Biochemist: How does a nanobody grip a surface where aromatic rings lie among acidic side chains? It has to cover the rings without stranding charges away from water. The site is on a CpXC domain-containing protein from Clostridia.

The target sequence is: MSEKVKRNITCPKCGNVKETTLLCSVNASSFNEAHKQIFDDTFFEWTCEKCGETRQLLHPLLYNDIKNRTMIYYIPNVDRRQLVDDRLEAEFPELTDVKKRVVPTINALKEKLYIFDLGLNDMAVELTKLAVAELVTKSQKLNVSEGYLSSYDEEANSIGFEFFVGEAGKPFLQSTRLEVYKRSLEIVETYFKDEDNRQGFLTIDRRWAKEALGQYRKLKK

The starting nanobody, numbered sequentially along its chain, is: QVQLVESGGGSVQAGGSLRLSCAASGKTSKIQIMGWFRQAPGKEREGVAALRVGVGSTYYADSVKGRFTVSLDNAKNTVYLQMNSLKPEDTALYYCAAVPGFPFSPLAASLYAYWGQGTQVTVSA

Co-folded model of the target and the binder:
């Protein structure tokens, strides 16, 4: 089911105003046109019909990944741990047994898609990423701003993350052994297995991971 | 574990075309992206084009958009770079590269694990 929103868009170059229909909801199985467009950065592109000026037009997108039984709500710059949307819950009552996530950026959307396409647990990925980010911070002596799952290889016994380090945001790849992910998964399954029973869409990110780790340390006592 | 062999380089006049090939062999099933990089004398290696295996998303440096096309023949495990409207500035040693991961910076050479030996492209004025 797709939700479309009509919006008047004014070209920042030539001033032309055009009513534009935005695709705000996608129902998808693996490797479809929307998925391709998200990864090649064209899904949110807008082009002026009059002068050809091209811009990113960031708007909310609900991505229903039917195969992976996940629903990812991209809301530009959202800053919430949990988002309850009564309209969406009424529209999708049959999806009560799905993972529901809200993400604030296109790169976070891409990462969630990748995580779930691999069949991984994103809570466990975030705990693993937090541990690996600390290694990068120590070895590079620079703050890392963001990190994204970039590889998972059972034969190489390796899980890898692309970090952006320093003010220039240079990409830096850091891998670790899968045992770190497997331990993170054990923590999630033991202490956080009911997290997905919470109402609405959850933000599962670095802040979530830091809080979860703190709770874990208290609970294992 | 993955070997990459480039071919198709050569000399051409400005405005001409060349098609580079990169045949991949070995444990190729884990490769998720293949890319083309180039290095001119005295310059650093730069990303030219890349393609995600499977979904087929493509990426291009601004300097080659509209002139170069990357494509993949899955049956032959071969990635191609079609280079049209060649300019003297395109003269470089062209490398094929591959990575078994999902880079968010697909034109950053530092993220690629496997590299070919390179093939020379020379464009005369």
């Amino acid at each position: 089911m797709s939700e479309k929103v009509k919006r008047n868009i004014t070209c920042p170059k030539c001033g032309n105003v055009k009513e534009t229909t935005l695709l705000c909801s996608v129902n998808a199985s693996s490797f479809n046109e929307a998925h391709k467009q998200i990864f090649d950065d064209t899904f949110f592109e807008w082009t002026c019909e009059k002068c050809g000026e091209t811009r990113q037009l960031l708007h909310p997108l609900l991505y229903n990944d039917i195969k992976n039984r996940t629903m990812i709500y991209y809301i530009p710059n959202v800053d919430r741990r949990q988002l309850v949307d009564d309209r969406l819950e009424a529209e999708f009552p049959e999806l009560t047994d799905v993972k529901k996530r809200v993400v604030p950026t296109i790169n976070a959307l891409k990462e969630k898609l990748y995580i779930f396409d691999l069949g991984l647990n994103d809570m466990a990925v975030e705990l693993t990423k937090l541990a690996v980010a600390e290694l990068v911070t120590k070895s590079q002596k620079l703050n890392v701003s963001e990190g994204y799952l970039s590889s998972y290889d059972e034969e190489a016994n390796s899980i890898g993350f692309e970090f952006f380090v320093g003010e220039a945001g240079k990409p830096f790849l850091q891998s670790t052994r899968l045992e770190v992910y497997k331990r993170s998964l054990e923590i999630v399954e033991t202490y956080f297995k009911d997290e997905d029973n919470r109402q609405g869409f959850l933000t599962i990110d670095r802040r979530w991971a830091k809080e979860a780790l703190g709770q874990y340390r208290k609970l294992k006592k | 574990q993955v070997q990459l062999v480039e071919s198709g380089g050569g000399s051409v006049q400005a405005g001409g075309s060349l098609r580079l090939s990169c045949a991949a062999s070995g444990k190729t099933s884990k490769i998720q992206i293949m890319g083309w990089f180039r290095q001119a004398p005295g310059k650093e290696r730069e990303g030219v084009a890349a393609l995600r295996v499977g979904v087929g998303s493509t990426y291009y440096a601004d300097s080659v958009k509209g002139r170069f096309t990357v494509s993949l023949d899955n049956a032959k495990n071969t990635v191609y770079l079609q280079m049209n409207s060649l300019k003297p500035e395109d003269t470089a040693l062209y490398y094929c590269a591959a990575v078994p991961g999902f880079p968010f910076s697909p034109l950053a050479a530092s993220l690629y694990a496997y590299w070919g030996q390179g093939t020379q492209v020379t464009v005369s004025a």

Structural biologist: All the complexes here are models, so structures and binding outcomes alike are predicted rather than measured. The binder's CDR2 lies against target Phe39 and Asp40, CDR3 reaches from that helix to nearby strands, and CDR1 adds polar contacts. Each candidate carries swaps in the binder and is compared with the reference, the best design so far.

Biochemist: Does Thr58Ser+Pro100Thr retain, exceed or fall short of the starting design's binding?

Structural biologist: It is predicted to retain it, so the reference stays. Binder position 58 in CDR2 only grazes target Asp40 with either residue, and position 100 in CDR3 makes no lasting contact. There is apparently little to lose at either.

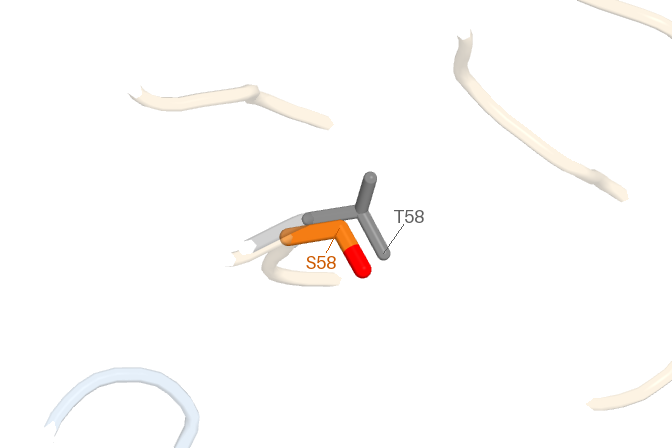
Thr58Ser, with no target residue near enough to draw; close-ups show old side chains in gray, new ones in orange and target residues in blue. The close-ups each come from a single predicted structure, whose polar contacts are dashed; the description keeps to bonds found in a majority of the models.

Biochemist: Should Ser57Leu+Phe102Tyr+Ser110Arg be avoided?

Structural biologist: Yes, predicted binding drops sharply, and no reliable pose emerges. In the reference, binder Ser57 hydrogen-bonds to the target's Lys36 backbone, Phe102 rests against target Phe39, Tyr114 and Ser150, and Ser110 skims target Pro171. Added bulk or a buried hydroxyl could be responsible, but the swaps cannot be separated.

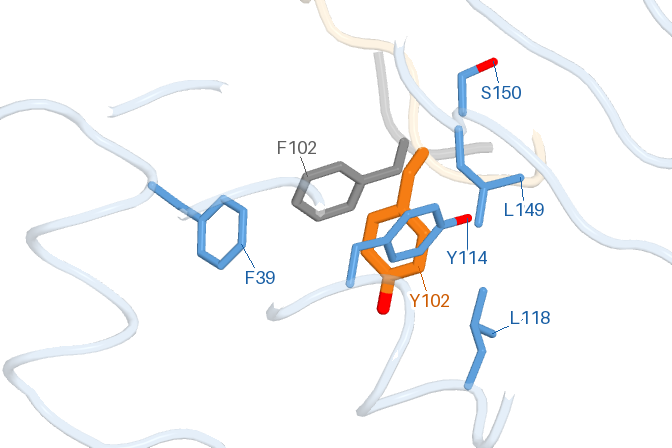
Phe102Tyr, laid onto the reference pose, near target Phe39, Tyr114 and Ser150.

Biochemist: What's the likely effect of Pro103Arg+Phe104Arg+Leu111Pro?

Structural biologist: Likely a large loss in binding, with no trustworthy model of the complex. Binder Pro103 has little contact, but Phe104 nestles among target Asn107, Lys110, Glu111 and Tyr148, and Leu111 covers target Glu162 and Pro171. Replacing both hydrophobic side chains probably removes much of CDR3's grip, even with acids nearby for arginine.

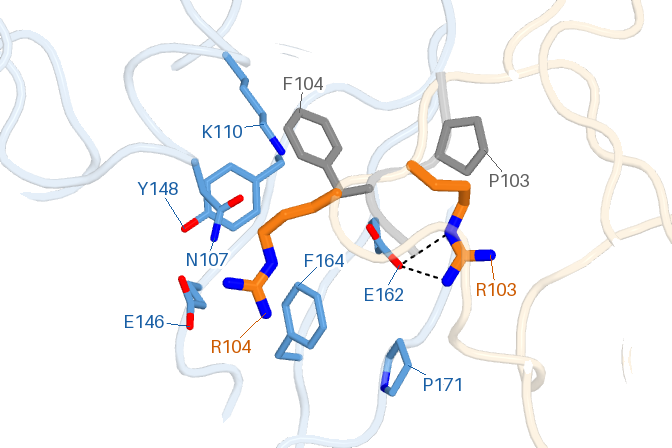
Phe104Arg and Pro103Arg, with target Asn107, Lys110, Tyr148 and Glu162.

Biochemist: Would Tyr59Phe+Gly101Ala be an upgrade?

Structural biologist: Yes, a predicted upgrade, and it becomes the reference. Without its hydroxyl, binder residue 59 loses its hydrogen bond to the target's Phe39 backbone and rests only on Asp40. CDR2 loosens elsewhere too. Binder Ala101 just brushes target Ser150 and Ser151, but CDR3 gains a hydrogen bond to Ser150 and contacts with target Pro171. Alanine may steady that loop, though neither swap appears alone.

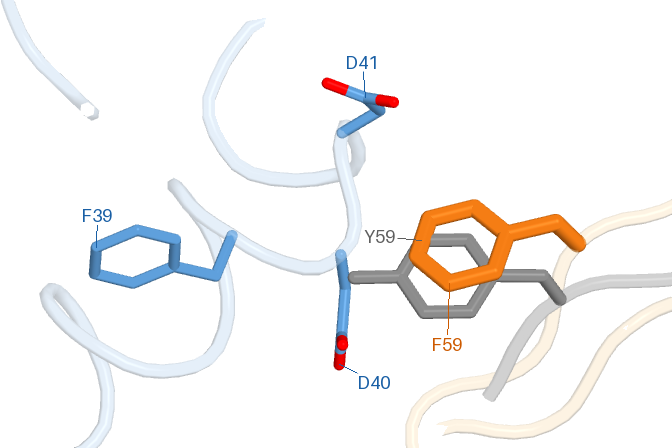
Tyr59Phe beside target Phe39, Asp40 and Asp41.

Biochemist: Is Phe102Trp an improvement on that reference?

Structural biologist: No, it is a predicted step backward. Like phenylalanine, the binder's tryptophan lies against target Phe39 and Tyr114 and keeps the backbone hydrogen bonds with Ser150. The contacts don't explain the loss, although the larger ring may fit less comfortably.

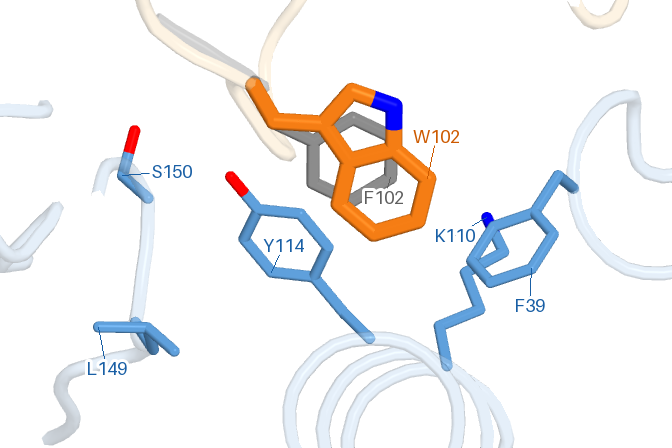
Phe102Trp among target Phe39, Tyr114 and Ser150.

Biochemist: Would Val55Ile+Ser57Ala+Phe59Tyr make this a poorer binder?

Structural biologist: No, a better one in the prediction, and all three swaps carry forward. Binder Val55 hardly reaches target Lys36, whereas Ile55 meets target Phe31 and Phe39. Ala57 trades a hydrogen bond to target Asp40 for packing against it and Phe39. The restored Tyr59 again bonds to the Phe39 backbone. Together they seem to enclose that ring more fully.

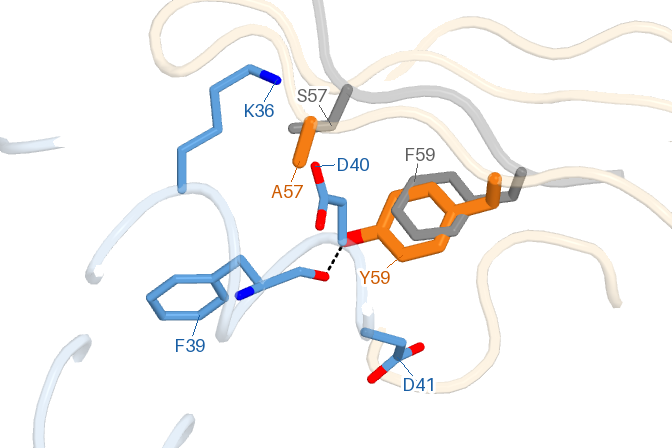
Phe59Tyr and Ser57Ala along target Lys36, Phe39 and Asp40.

Biochemist: Does Ser105Lys retain, exceed or fall short of the reference's binding?

Structural biologist: It falls far short in the model. Binder Ser105 hydrogen-bonds to target Glu162 through both backbone and side chain, and sits against target Pro171. Lysine keeps only the backbone bond and leans on target Phe164 instead, forming no salt bridge. A short hydroxyl evidently suits this spot better than a long, charged chain.

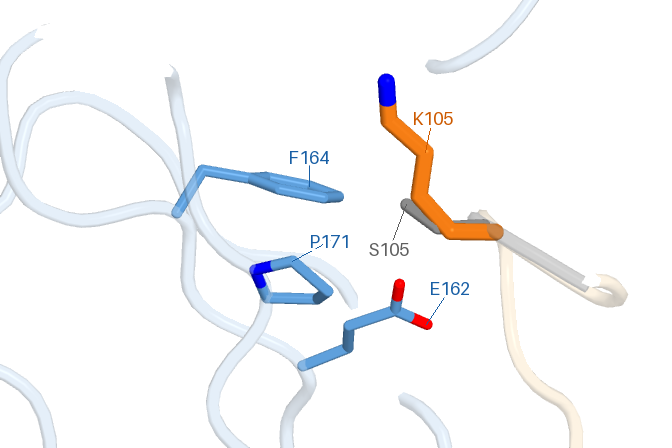
Ser105Lys near target Glu162, Phe164 and Pro171.

Biochemist: Should Pro100Tyr+Phe104Val+Leu111Glu be avoided?

Structural biologist: Yes, predicted binding drops steeply and the pose changes. Binder Tyr100 now meets target Leu88, Val104 makes a backbone hydrogen bond to target Arg207, and Glu111 finds no stable partner. Valine probably cannot fill the space of Phe104, and glutamate would face target Glu162 in the old pose, but either explanation is an inference.

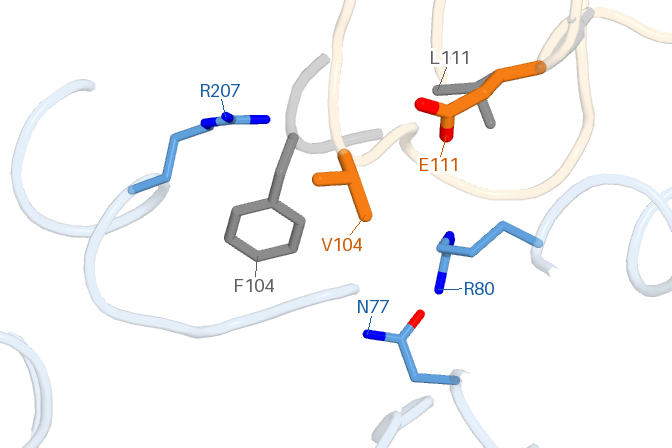
Phe104Val and Leu111Glu, with the old binder laid onto the new pose, near target Asn77, Arg80 and Arg207.

Biochemist: What's the likely effect of Ala57Glu+Tyr59Leu+Ser105Tyr?

Structural biologist: Likely a severe loss, and the model settles on no dependable pose. The binder would put an acid beside target Asp40, give up the Tyr59 hydroxyl, and place a large ring where Ser105 bonds to target Glu162. Any of these could contribute.

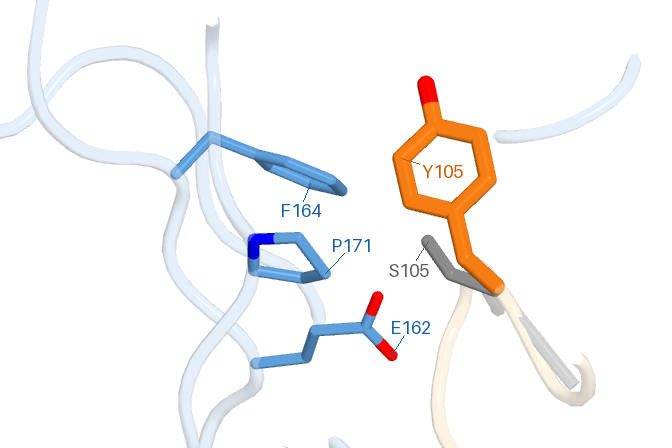
Ser105Tyr, laid onto the reference pose, beside target Glu162, Phe164 and Pro171.

Biochemist: Would Arg52Tyr+Ala57Ser be an upgrade?

Structural biologist: No, more of a wash in the prediction, so neither is kept. Binder Tyr52 only grazes target Phe39, as arginine does. Ser57 keeps alanine's packing and adds a hydrogen bond to the target's Lys36 backbone, while binder Tyr59 picks up target Asp41. Either small residue appears acceptable at 57.

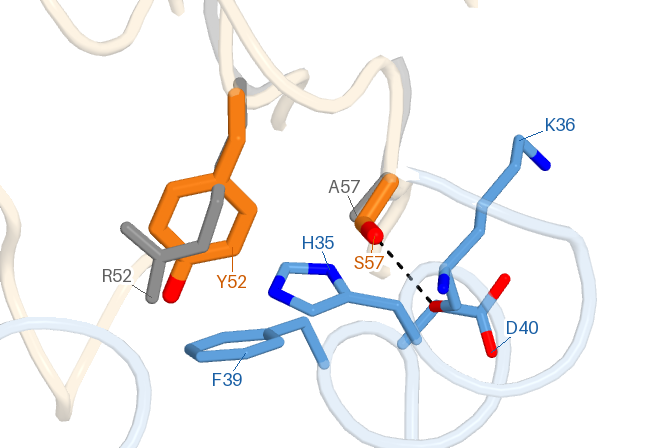
Ala57Ser and Arg52Tyr, with target His35, Lys36, Phe39 and Asp40.

Biochemist: Is Gln32Glu+Ala101Lys+Phe102Leu an improvement?

Structural biologist: No, the prediction is a step backward. In CDR1, binder Glu32 loses glutamine's hydrogen bond to target Tyr114. Lys101 gains packing on target Ser150 and Ser151 and a bond to Ser175, but Leu102 lets go of target Phe39. The binder also loses contacts with target Pro171 and Phe172. These losses may outweigh the gains, with no single swap clearly to blame.

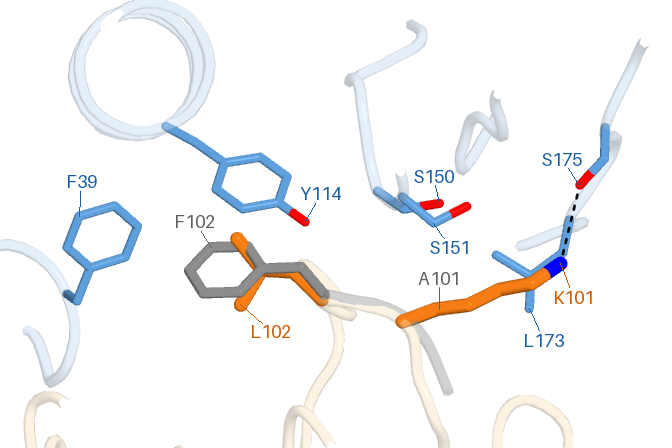
Phe102Leu and Ala101Lys near target Phe39, Tyr114, Ser150 and Ser175.

Biochemist: Would Gly54Lys make this a poorer binder?

Structural biologist: No, it is predicted to bind better and becomes the reference. The binder's glycine in CDR2 has no lasting contact, while lysine lies against target Phe31, and neighbouring binder Ile55 gains target His35. No salt bridge appears, so the benefit may come from lysine's hydrocarbon stem or a shift in the loop.

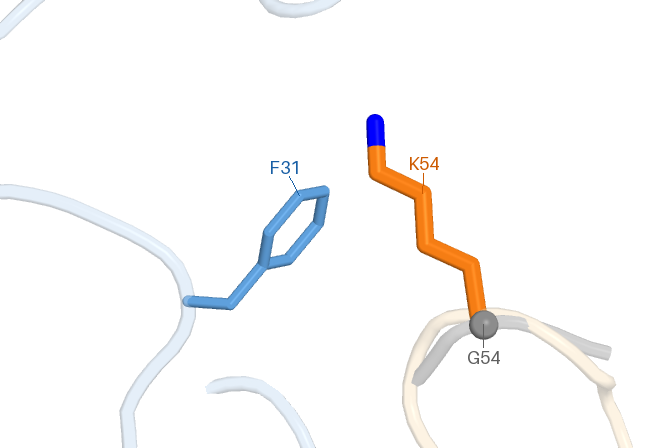
Gly54Lys beside target Phe31.

Biochemist: Does Arg52Leu+Phe102Leu+Pro103Leu retain, exceed or fall short of the reference's binding?

Structural biologist: It exceeds it in the prediction, and all three are kept. Binder Leu52 packs against target Phe39, which arginine scarcely reaches, and Leu103 finds target Leu173. This time Leu102 holds target Phe39 as well as Tyr114 and Ser150, so an aromatic ring seems unnecessary there. The added nonpolar packing plausibly offsets the contacts that binder Ala108 and Ser110 lose with target Pro171, though the credit belongs to the set.

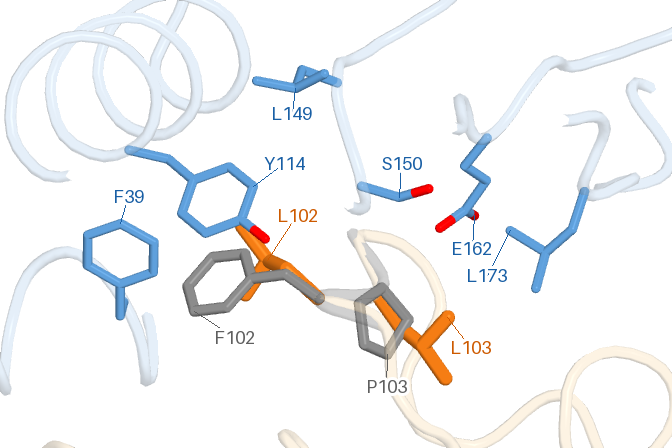
Phe102Leu and Pro103Leu among target Phe39, Tyr114, Ser150 and Leu173.

Biochemist: Should Ile55Phe be avoided?

Structural biologist: Not necessarily; it is predicted to be neutral, and isoleucine stays. The binder's new ring keeps target His35 but exchanges Phe39 for Phe31, apparently an even trade.

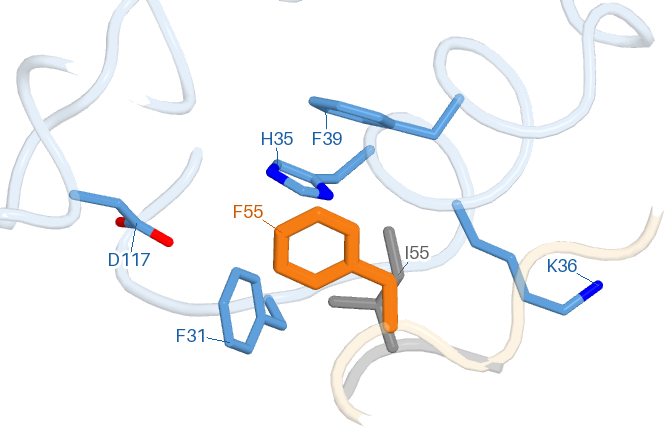
Ile55Phe near target Phe31, His35 and Phe39.

Biochemist: Which design comes out best overall?

Structural biologist: The one carrying Arg52Leu+Gly54Lys+Val55Ile+Ser57Ala+Gly101Ala+Phe102Leu+Pro103Leu. It is predicted to bind far better than the start, with a confidently modelled interface.

Its sequence is: QVQLVESGGGSVQAGGSLRLSCAASGKTSKIQIMGWFRQAPGKEREGVAALLVKIGATYYADSVKGRFTVSLDNAKNTVYLQMNSLKPEDTALYYCAAVPALLFSPLAASLYAYWGQGTQVTVSA

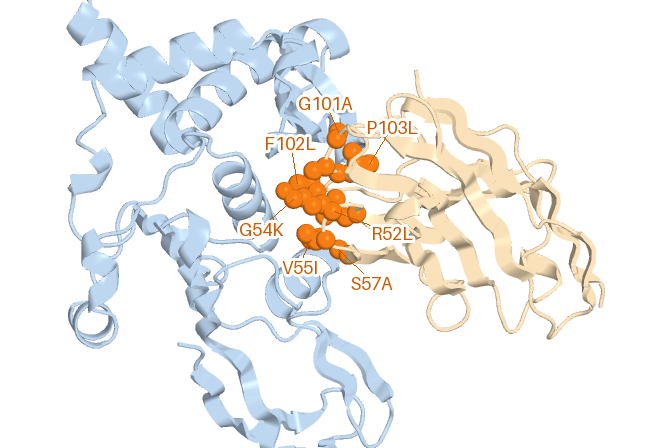
The whole final complex, with the target pale blue, the binder pale orange and side chains that differ from the start as orange spheres.

Biochemist: So what does this target want from a binder?

Structural biologist: The predictions favor a nonpolar collar around target Phe39, made of binder Leu52, Ile55 or Phe55, a small residue at 57, Tyr59, and leucine or phenylalanine at 102. Lysine beats glycine at binder position 54, although its Phe31 contact does not persist in the final model.

In CDR3, they favor keeping Phe104 against target Lys110 and Tyr148, Ser105 bonded to target Glu162, and Leu111 over target Pro171 to Leu173, with Ala101 and Leu103 alongside. Around the edge, binder Gln32 hydrogen-bonds to target Tyr114, while binder Lys30 and framework Lys65 pair with target Asp153 and Glu45.

They argue against tryptophan at binder position 102 and lysine at 105. Less certainly, because those swaps come in groups, they also disfavor large or acidic residues at 57 and giving up the hydrophobic bulk at 104 and 111.